Designing a minibinder for an ABM domain-containing protein from Actinomycetes

Target sequence: MAYVTLMEFGVDFDTHLKIGETVGDAPVAGLIVHAAGPSEHGVHSLDVWETKEDSTRFFTERMLPALRQLGIEGGPPVNFQEFDLPLVLRG

Starting binder: MEKPLSENETLDGIVKAYRRKNKDGKYEYEVYDENGKKITAEELEEIIKKNPDISPILILILYYLENFQ

Predicted structure:
């Protein structure tokens, strides 16, 4: 069962890119798709994961340390949706 | 009644996270345990460590609670 999230964050897109740089380029285990862009309230992203546990591990082990390192003041989640989906087709 | 932003059910309990706008127009987060007790960032972090399948949104909420409460 694939795990999908739709998130919107209250940071601008340049800040999102800086967070990604701080996270680093190591492969992200279980990540199938990451897509993100500017939104009305900041940045919105779509992430498709092989499992929910893969997403949680990434946030815990890589995203949180990057945020703590940067000390980003803004950026609480504005919107969040999560889904467990049985069908994923790669184009 | 506000809908929780995220609900997580674990082997040992359930936390609910709520988002609301404060009087300055900024979003604030509150997290409650299954008994309706508001929990601290330290308590939330302990729950996250014990539950590797908890919703990833709670990790972001933890960061917010640590830095902007």
């Amino acid at each position: 069962m694939a795990y999908v999230t739709l998130m919107e964050f209250g940071v601008d897109f340049d800040t999102h890119l800086k967070i990604g740089e701080t996270v680093g380029d190591a492969p992200v285990a279980g990540l199938i798709v990451h897509a993100a862009g500017p939104s009305e309230h900041g940045v919105h992203s779509l992430d498709v994961w092989e499992t929910k546990e893969d997403s949680t591990r990434f946030f815990t082990e890589r995203m949180l340390p990057a945020l703590r390192q940067l000390g980003i003041e803004g950026g609480p989640p504005v919107n969040f949706q999560e889904f467990d989906l049985p069908l994923v087709l790669r184009g | 009644m506000e809908k929780p932003l995220s609900e997580n059910e674990t082997l040992d309990g359930i936390v609910k996270a709520y988002r609301r706008k404060n009087k300055d127009g900024k979003y604030e987060y509150e997290v409650y345990d299954e008994n309706g007790k508001k929990i601290t960032a330290e308590e939330l972090e302990e729950i996250i460590k014990k539950n590797p399948d908890i919703s990833p949104i709670l990790i972001l909420i933890l960061y917010y609670l640590e830095n902007f409460q």

Nothing here was measured in a lab: every structure and every verdict on a change is a computed prediction.

1. Binder Ser55, in a loop, grazes the target's Tyr3, Lys52, Thr56, Phe80 and Glu82. What does Ser55→Trp do? The mutant ranks far worse than the starting design, which remains the incumbent, or best so far. The model cannot place it reliably, probably because tryptophan is too bulky for this crowded spot.

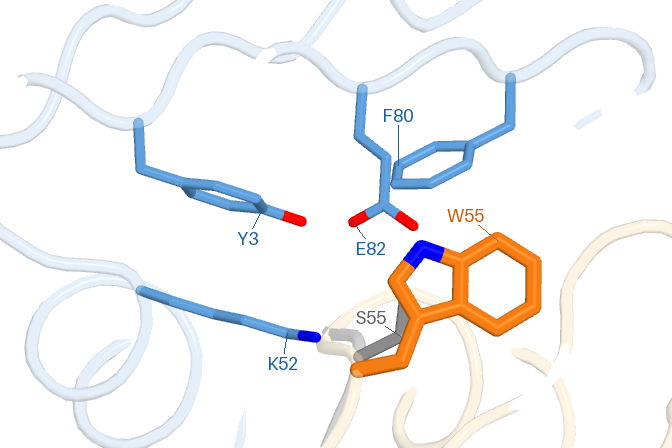
Ser55→Trp is shown with target Tyr3, Lys52, Phe80 and Glu82, with the old side chain gray, the new one orange and target residues blue. Each close-up shows one of several predicted models, with close polar atoms joined by dashes; only those that persist from model to model count as bonds in the text.

2. On the target, binder Asn8 brushes Lys52, Arg19 hydrogen-bonds to Val78's backbone, Glu45 pairs with Arg68, and Pro56 rests on Tyr3, Met7, Ser55 and Phe59. How does Asn8→Asp + Arg19→Ile + Glu45→Phe + Pro56→Glu fare? Predicted affinity is far lower, and no dependable binding arrangement emerges. A charge in proline's largely nonpolar seat may be costly, but no replacement is isolated.

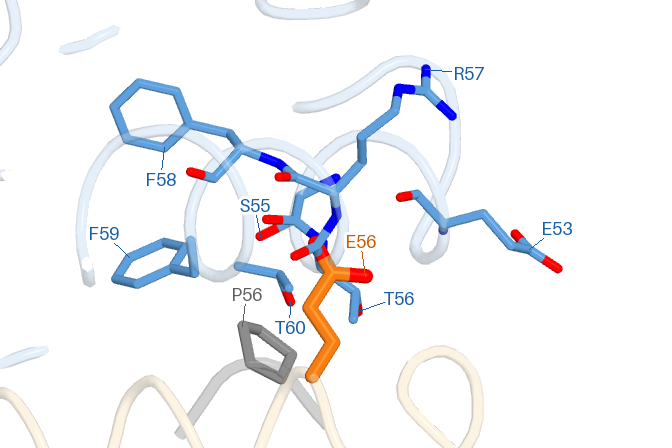
Pro56→Glu is laid onto the earlier design's pose, near target Ser55, Thr56 and Phe59.

3. Leu5, in the binder's first strand, just reaches the target's Phe80. Does Leu5→Phe matter? The mutant ranks better and becomes the incumbent. The ring lightly contacts target Pro77, Val78 and Phe80, suggesting that it covers more of this nonpolar patch.

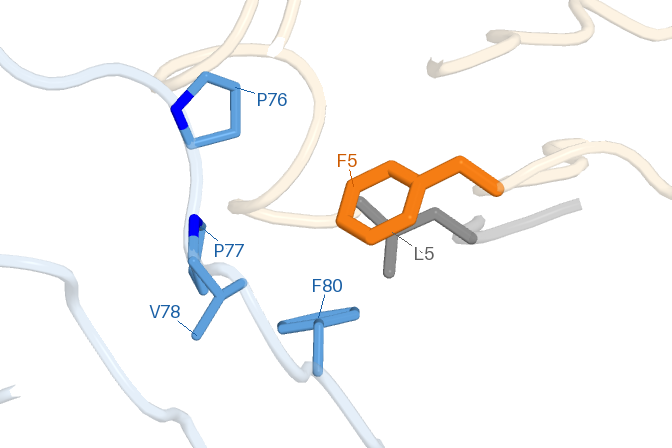
Leu5→Phe is shown with target Pro76, Pro77, Val78 and Phe80.

4. Binder Phe5 skims that patch and Asn8 skims target Glu82, while in the binder's second helix Leu60 lies against target Phe9, Phe59 and Pro77, and Ile61 against Pro76. What follows from Phe5→Trp + Asn8→Ser + Leu60→Ile + Ile61→Phe? Predicted affinity is much lower, so the incumbent stays. Trp5 packs more fully and Ile60 keeps leucine's partners, but Ser8 and Phe61 make no lasting contact, and binder Tyr27 leaves target Val78. These contacts single out no culprit.

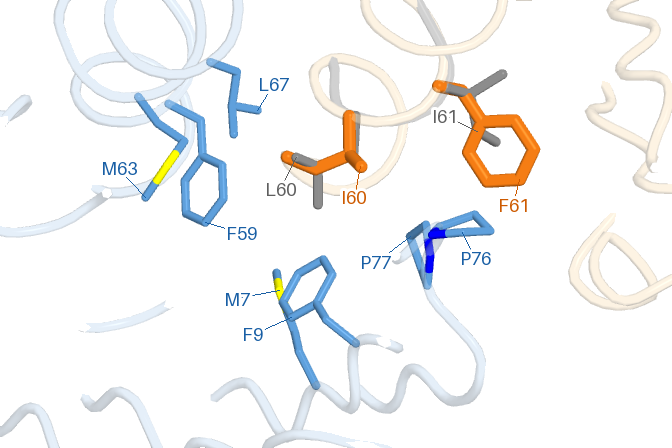
Leu60→Ile + Ile61→Phe is shown with target Phe9, Phe59, Pro76 and Pro77.

5. Binder Ser6 and Asn67 have no steady partners, Asn8 grazes target Glu82, and Ile59 sits on target Thr56, Phe59, Thr60 and Leu64. How does Ser6→His + Asn8→Glu + Ile59→Val + Asn67→Leu compare? Predicted affinity is higher, and all four replacements pass into the new incumbent. On the target, Glu8 forms a salt bridge with Lys52, His6 brushes Phe80 and Glu82, Leu67 meets Glu73, and Val59 retains only Phe59 and Leu64. The charge pair plausibly helps, though this mutant cannot apportion credit.

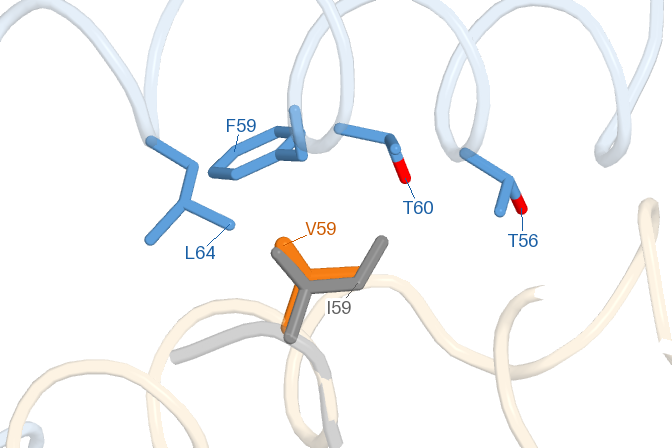
Ile59→Val is shown with target Thr56, Phe59, Thr60 and Leu64.

6. Glu8, in the binder's first strand, pairs with the target's Lys52. What comes of Glu8→Lys? It ranks far worse and is dropped. Two positive side chains now sit close together, so attraction has probably become repulsion.

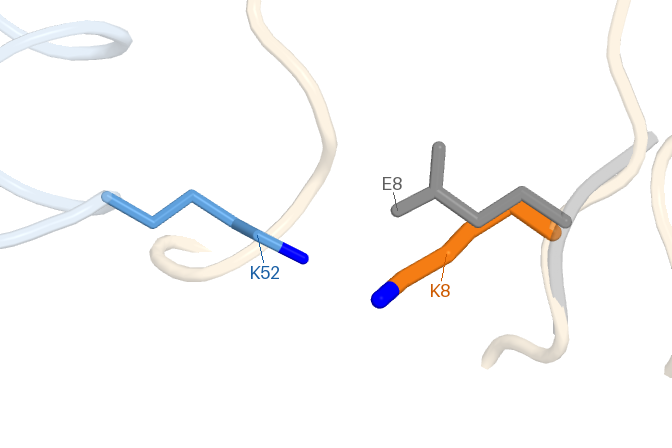
Glu8→Lys is shown with target Lys52.

7. Binder Phe5 lies along target Pro77 to Asn79, and Pro56 and Leu60 flank target Phe59. Binder Tyr63 contacts target Leu64, Leu67, Arg68 and Ile72, hydrogen-bonding to the backbone at 67 and 72. Where does Phe5→Tyr + Pro56→Arg + Leu60→Tyr + Tyr63→His land? It ranks far worse than the incumbent. The binder shifts, and although Arg56 and Tyr60 make new hydrogen bonds, His63 lacks tyrosine's. Larger, more polar groups may fit poorly in the nonpolar center.

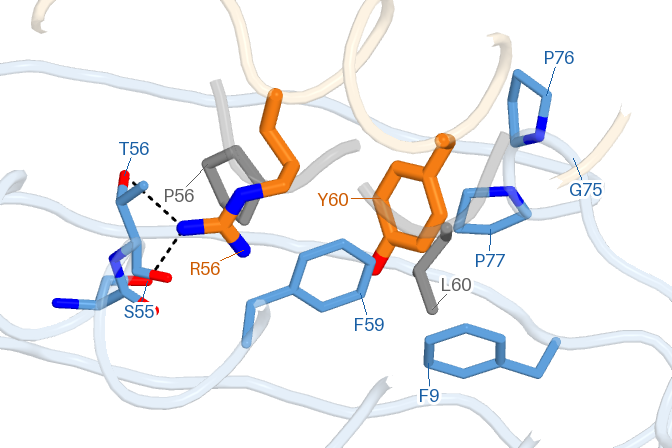
Leu60→Tyr + Pro56→Arg is shown with target Phe9, Ser55, Thr56, Phe59 and Gly75.

8. Asn51, in a binder loop, makes glancing contact with the target's Thr56. What is the effect of Asn51→Phe? Predicted affinity is lower, and asparagine stays. The ring finds no stable partner, and binder Asp53 loses contact with target Glu53. An exposed hydrophobic group may unsettle the loop.

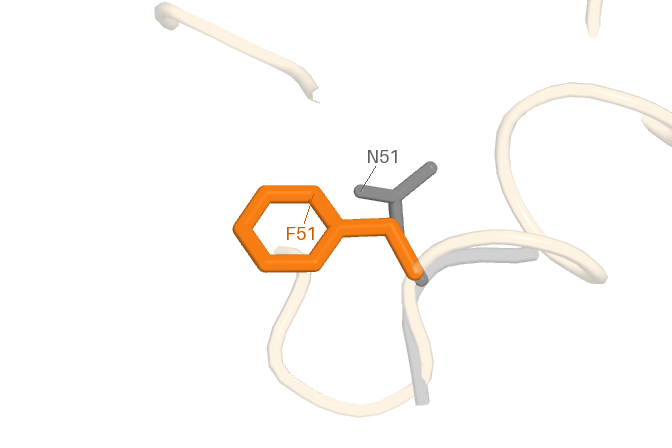
Asn51→Phe is shown, with no target residue close enough to draw.

9. On the target, binder Pro52 touches Glu53, Val59 touches Phe59 and Leu64, Leu62 grazes Leu64 and Arg68, and Tyr63 bonds to the backbone of Leu67 and Ile72. What about Pro52→Val + Val59→Glu + Leu62→Trp + Tyr63→Ser? The mutant ranks much worse and is discarded. Glu59 hydrogen-bonds to target Thr60 but leaves Phe59, while Ser63 only skims target Leu64. Losing tyrosine's reach and adding a charge beside nonpolar residues could both contribute.

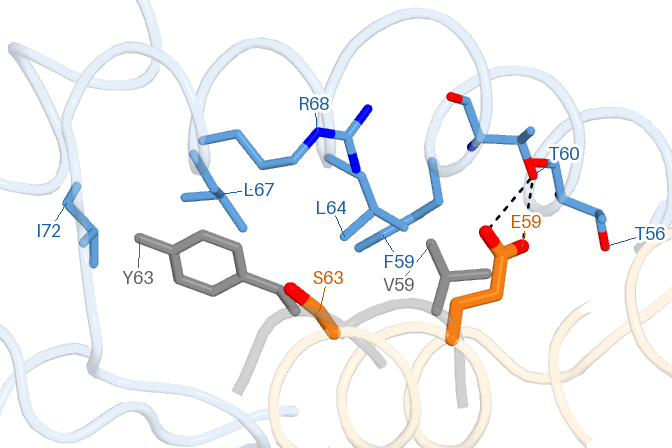
Val59→Glu + Tyr63→Ser is shown with target Phe59, Thr60, Leu64, Leu67 and Ile72.

10. Val59, in the binder's second helix, rests on the target's Phe59 and Leu64. How does Val59→Ile rank? It ranks better and takes over as incumbent. Isoleucine's extra carbon restores contact with target Thr56 and Thr60, apparently filling the space more completely. Mutant 5 therefore probably advanced despite its valine.

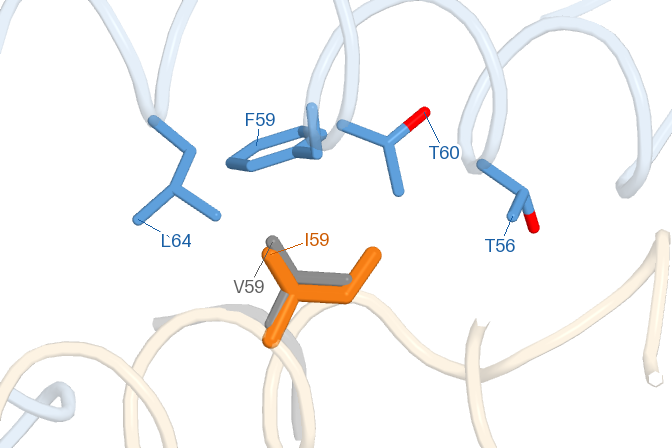
Val59→Ile is shown with target Thr56, Phe59, Thr60 and Leu64.

11. Binder Pro52 touches target Glu53, Ile59 and Leu62 border target Leu64, and Leu60 spans target Phe9, Phe59, Pro76 and Pro77. What results from Pro52→Thr + Ile59→Phe + Leu60→Pro + Leu62→Phe? Predicted affinity is far lower than the incumbent's. The binder's new Phe59 gives up target Thr56 and Leu64, and Pro60 keeps only target Phe9 and Pro77. Proline, lacking a backbone amide hydrogen, may also distort the helix.

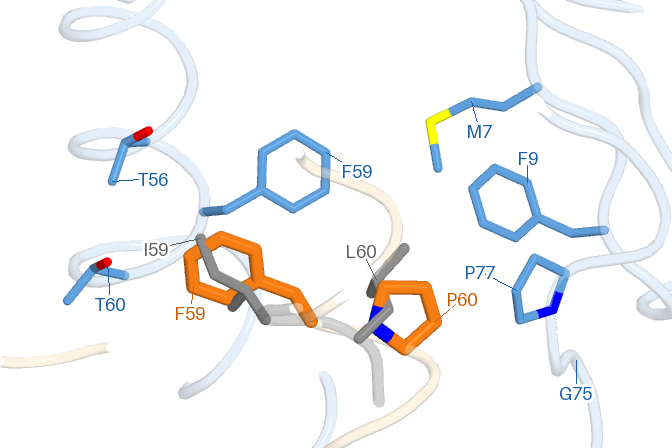
Leu60→Pro + Ile59→Phe is shown with target Phe9, Thr56, Phe59, Thr60 and Pro77.

12. On the target, binder Arg19 bonds to Val78's backbone, Tyr29 leans on Pro76, Asp53 touches Lys52, and Ile59 nestles by Phe59 and Leu64. How does Arg19→Tyr + Tyr29→Lys + Asp53→Pro + Ile59→Arg perform? It ranks far worse and is set aside. Its placement is too uncertain to read contacts from, though a long, charged arginine in isoleucine's space is one possible cause.

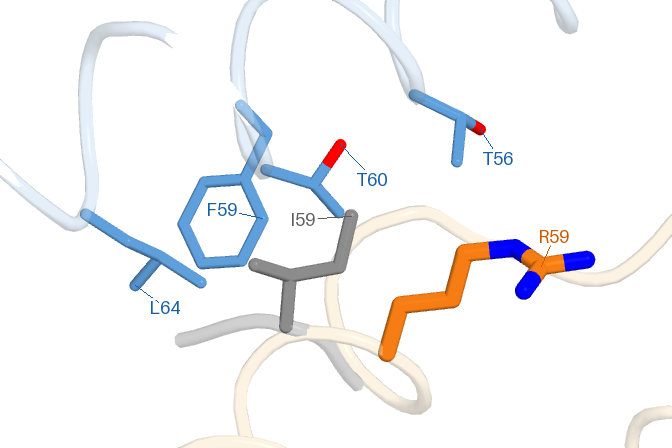
Ile59→Arg is shown with target Thr56, Phe59, Thr60 and Leu64.

13. Binder Tyr29 and Tyr64 both contact target Pro76, while Asp53 touches target Lys52 and Phe68 touches target Glu73. What does Tyr29→Glu + Asp53→Gln + Tyr64→Phe + Phe68→Leu bring? Predicted affinity is about the same, and the incumbent holds. Phe64 spreads over target Phe9 and Glu73 to Pro76, and Glu29 still reaches Pro76. However, Leu68 loses contact, and binder Glu8's salt bridge and Arg19's hydrogen bond disappear, so gains and losses may cancel.

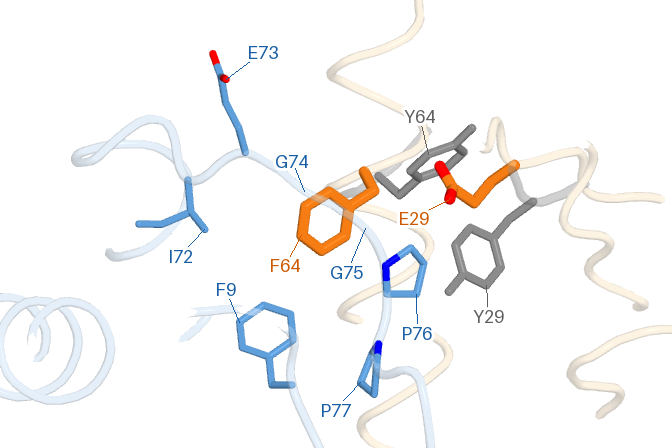
Tyr64→Phe + Tyr29→Glu is shown with target Phe9, Glu73, Gly74, Gly75 and Pro76.

14. Tyr29, in the binder's third strand, leans on the target's Pro76. Does Tyr29→Trp change the ranking? The two designs rank about level, so tyrosine stays. Tryptophan also covers target Gly75, but extra area against this loop seems to add little.

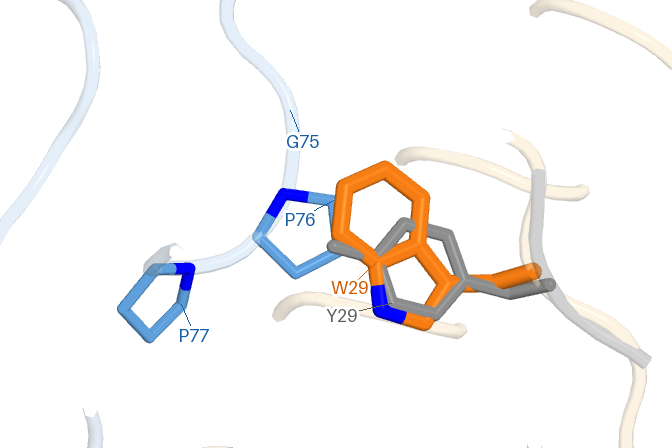
Tyr29→Trp is shown with target Gly75, Pro76 and Pro77.

15. Asp53, in a binder loop, lies against the target's Lys52. What happens with Asp53→Asn? Predicted affinity is essentially unchanged, and the replacement is not kept. Asparagine instead contacts target Glu53 and hydrogen-bonds to its backbone, suggesting that a negative charge is optional here.

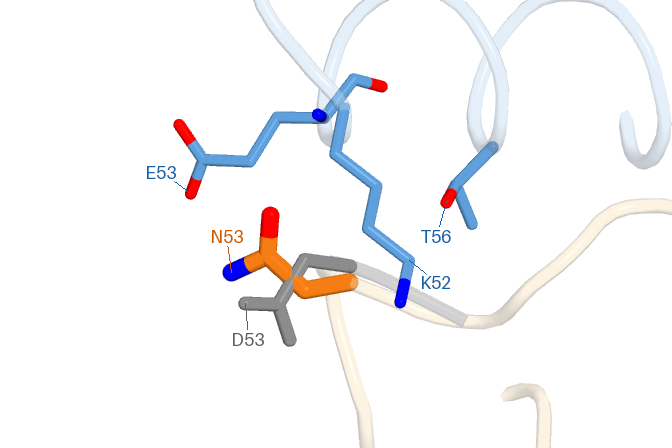
Asp53→Asn is shown with target Lys52, Glu53 and Thr56.

16. Binder Phe5 brushes target Pro77, Glu8 pairs with target Lys52, and Glu45 and Glu66 both pair with target Arg68. How does Phe5→Ser + Glu8→Gln + Glu45→Lys + Glu66→Asp turn out? The mutant ranks far worse than the incumbent. Ser5 and Lys45 have no steady partners, while Gln8 and the shorter Asp66 only graze theirs. The lost salt bridges are a likely cause, though their separate shares are unknown.

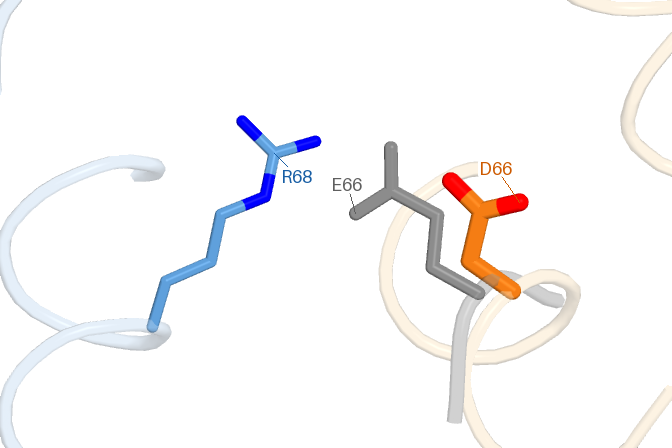
Glu66→Asp is shown with target Arg68.

17. His6, in the binder's first strand, lightly touches the target's Glu82. What does His6→Asn do? Predicted affinity is much lower, so histidine stays. Asn6 makes no lasting contact, and binder Glu8 and Ser55 lose their salt bridge to target Lys52 and hydrogen bond to target Glu82, respectively. Histidine may position these neighbors, since its own contact hardly explains so large an effect.

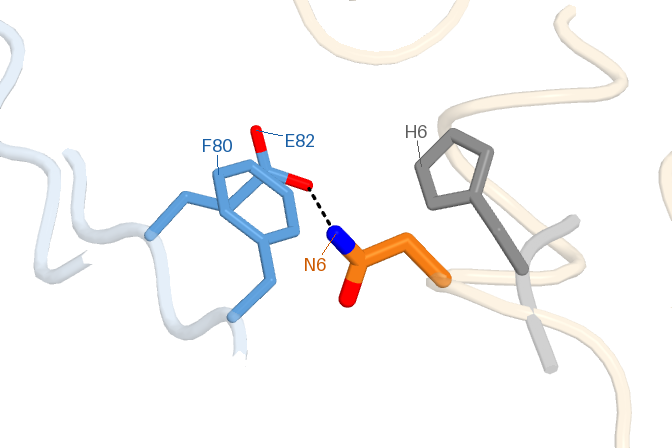
His6→Asn is shown with target Phe80 and Glu82.

18. On the target, binder Glu8 pairs with Lys52, Tyr27 rests on Val78, and Ile59 and Leu60 press against Phe59 and its surroundings. What is the verdict on Glu8→Arg + Tyr27→Asn + Ile59→Leu + Leu60→Phe? It ranks far worse and goes no further. Phe60 adds target Met7 and Leu67, but Leu59 loses target Thr56 and Thr60, and Asn27 only skims target Val78. Arg8 sits near target Lys52, probably repeating the repulsion of mutant 6.

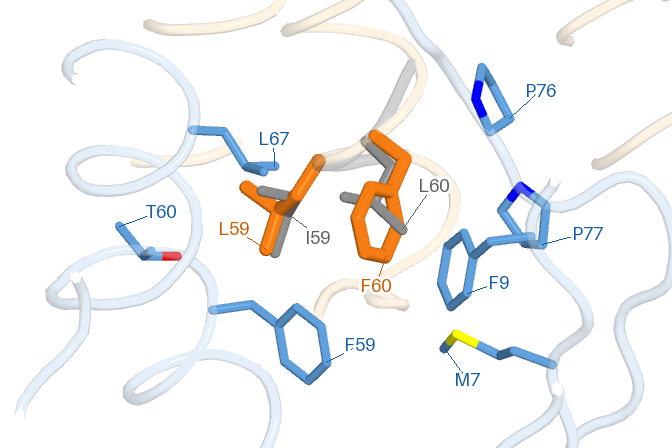
Leu60→Phe + Ile59→Leu is shown with target Met7, Phe9, Phe59, Thr60 and Leu67.

19. Glu45, in the binder's first helix, forms a salt bridge with the target's Arg68. How does Glu45→Ile compare? Predicted affinity is about equal, and the incumbent stands. Isoleucine makes no steady contact, so this bridge appears dispensable, perhaps because binder Glu66 also pairs with that arginine.

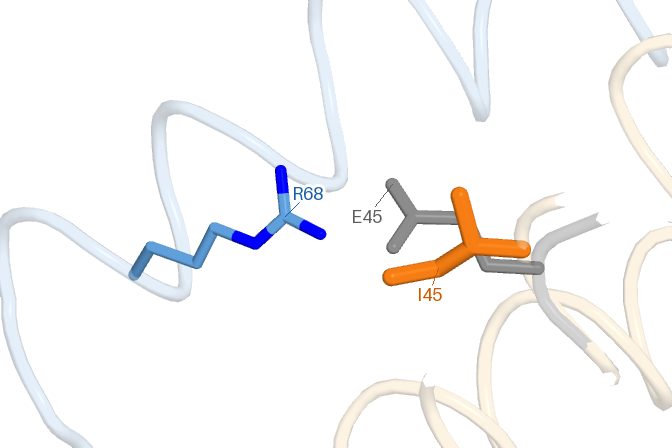
Glu45→Ile is shown with target Arg68.

The best design overall is mutant 10, carrying Leu5→Phe + Ser6→His + Asn8→Glu + Asn67→Leu. It ranks far better than the start, and its interface is predicted with confidence.

Final binder: MEKPFHEEETLDGIVKAYRRKNKDGKYEYEVYDENGKKITAEELEEIIKKNPDISPILILILYYLELFQ

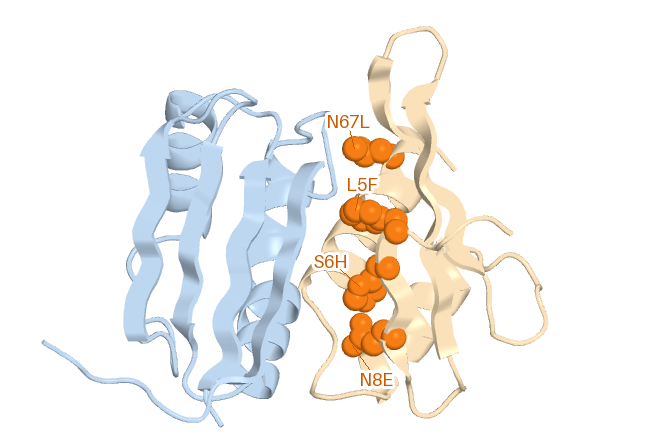
The final complex has the target in pale blue, the binder in pale orange and side chains that differ from the start as orange spheres.

The predictions favor a binder whose second helix lays Pro56, Ile57, Ile59 and Leu60 across the largely nonpolar surface around target Phe9, Phe59, Leu64, Pro77 and Phe80, with Tyr63 reaching the backbone of target Leu67 and Ile72. Isoleucine outranks valine at binder position 59. Every mutant altering binder position 56, 60 or 63 ranks far worse, though always with other replacements present.

At the rim, the predictions favor binder Phe5 near target Pro77, His6 and a small Ser55 near target Glu82, and Glu8 opposite target Lys52. Binder positions 29, 45 and 53 look tolerant. They disfavor a positive charge at binder position 8, bulky rings at 51 or 55 and, less certainly, charges or an added proline in the helix's nonpolar face.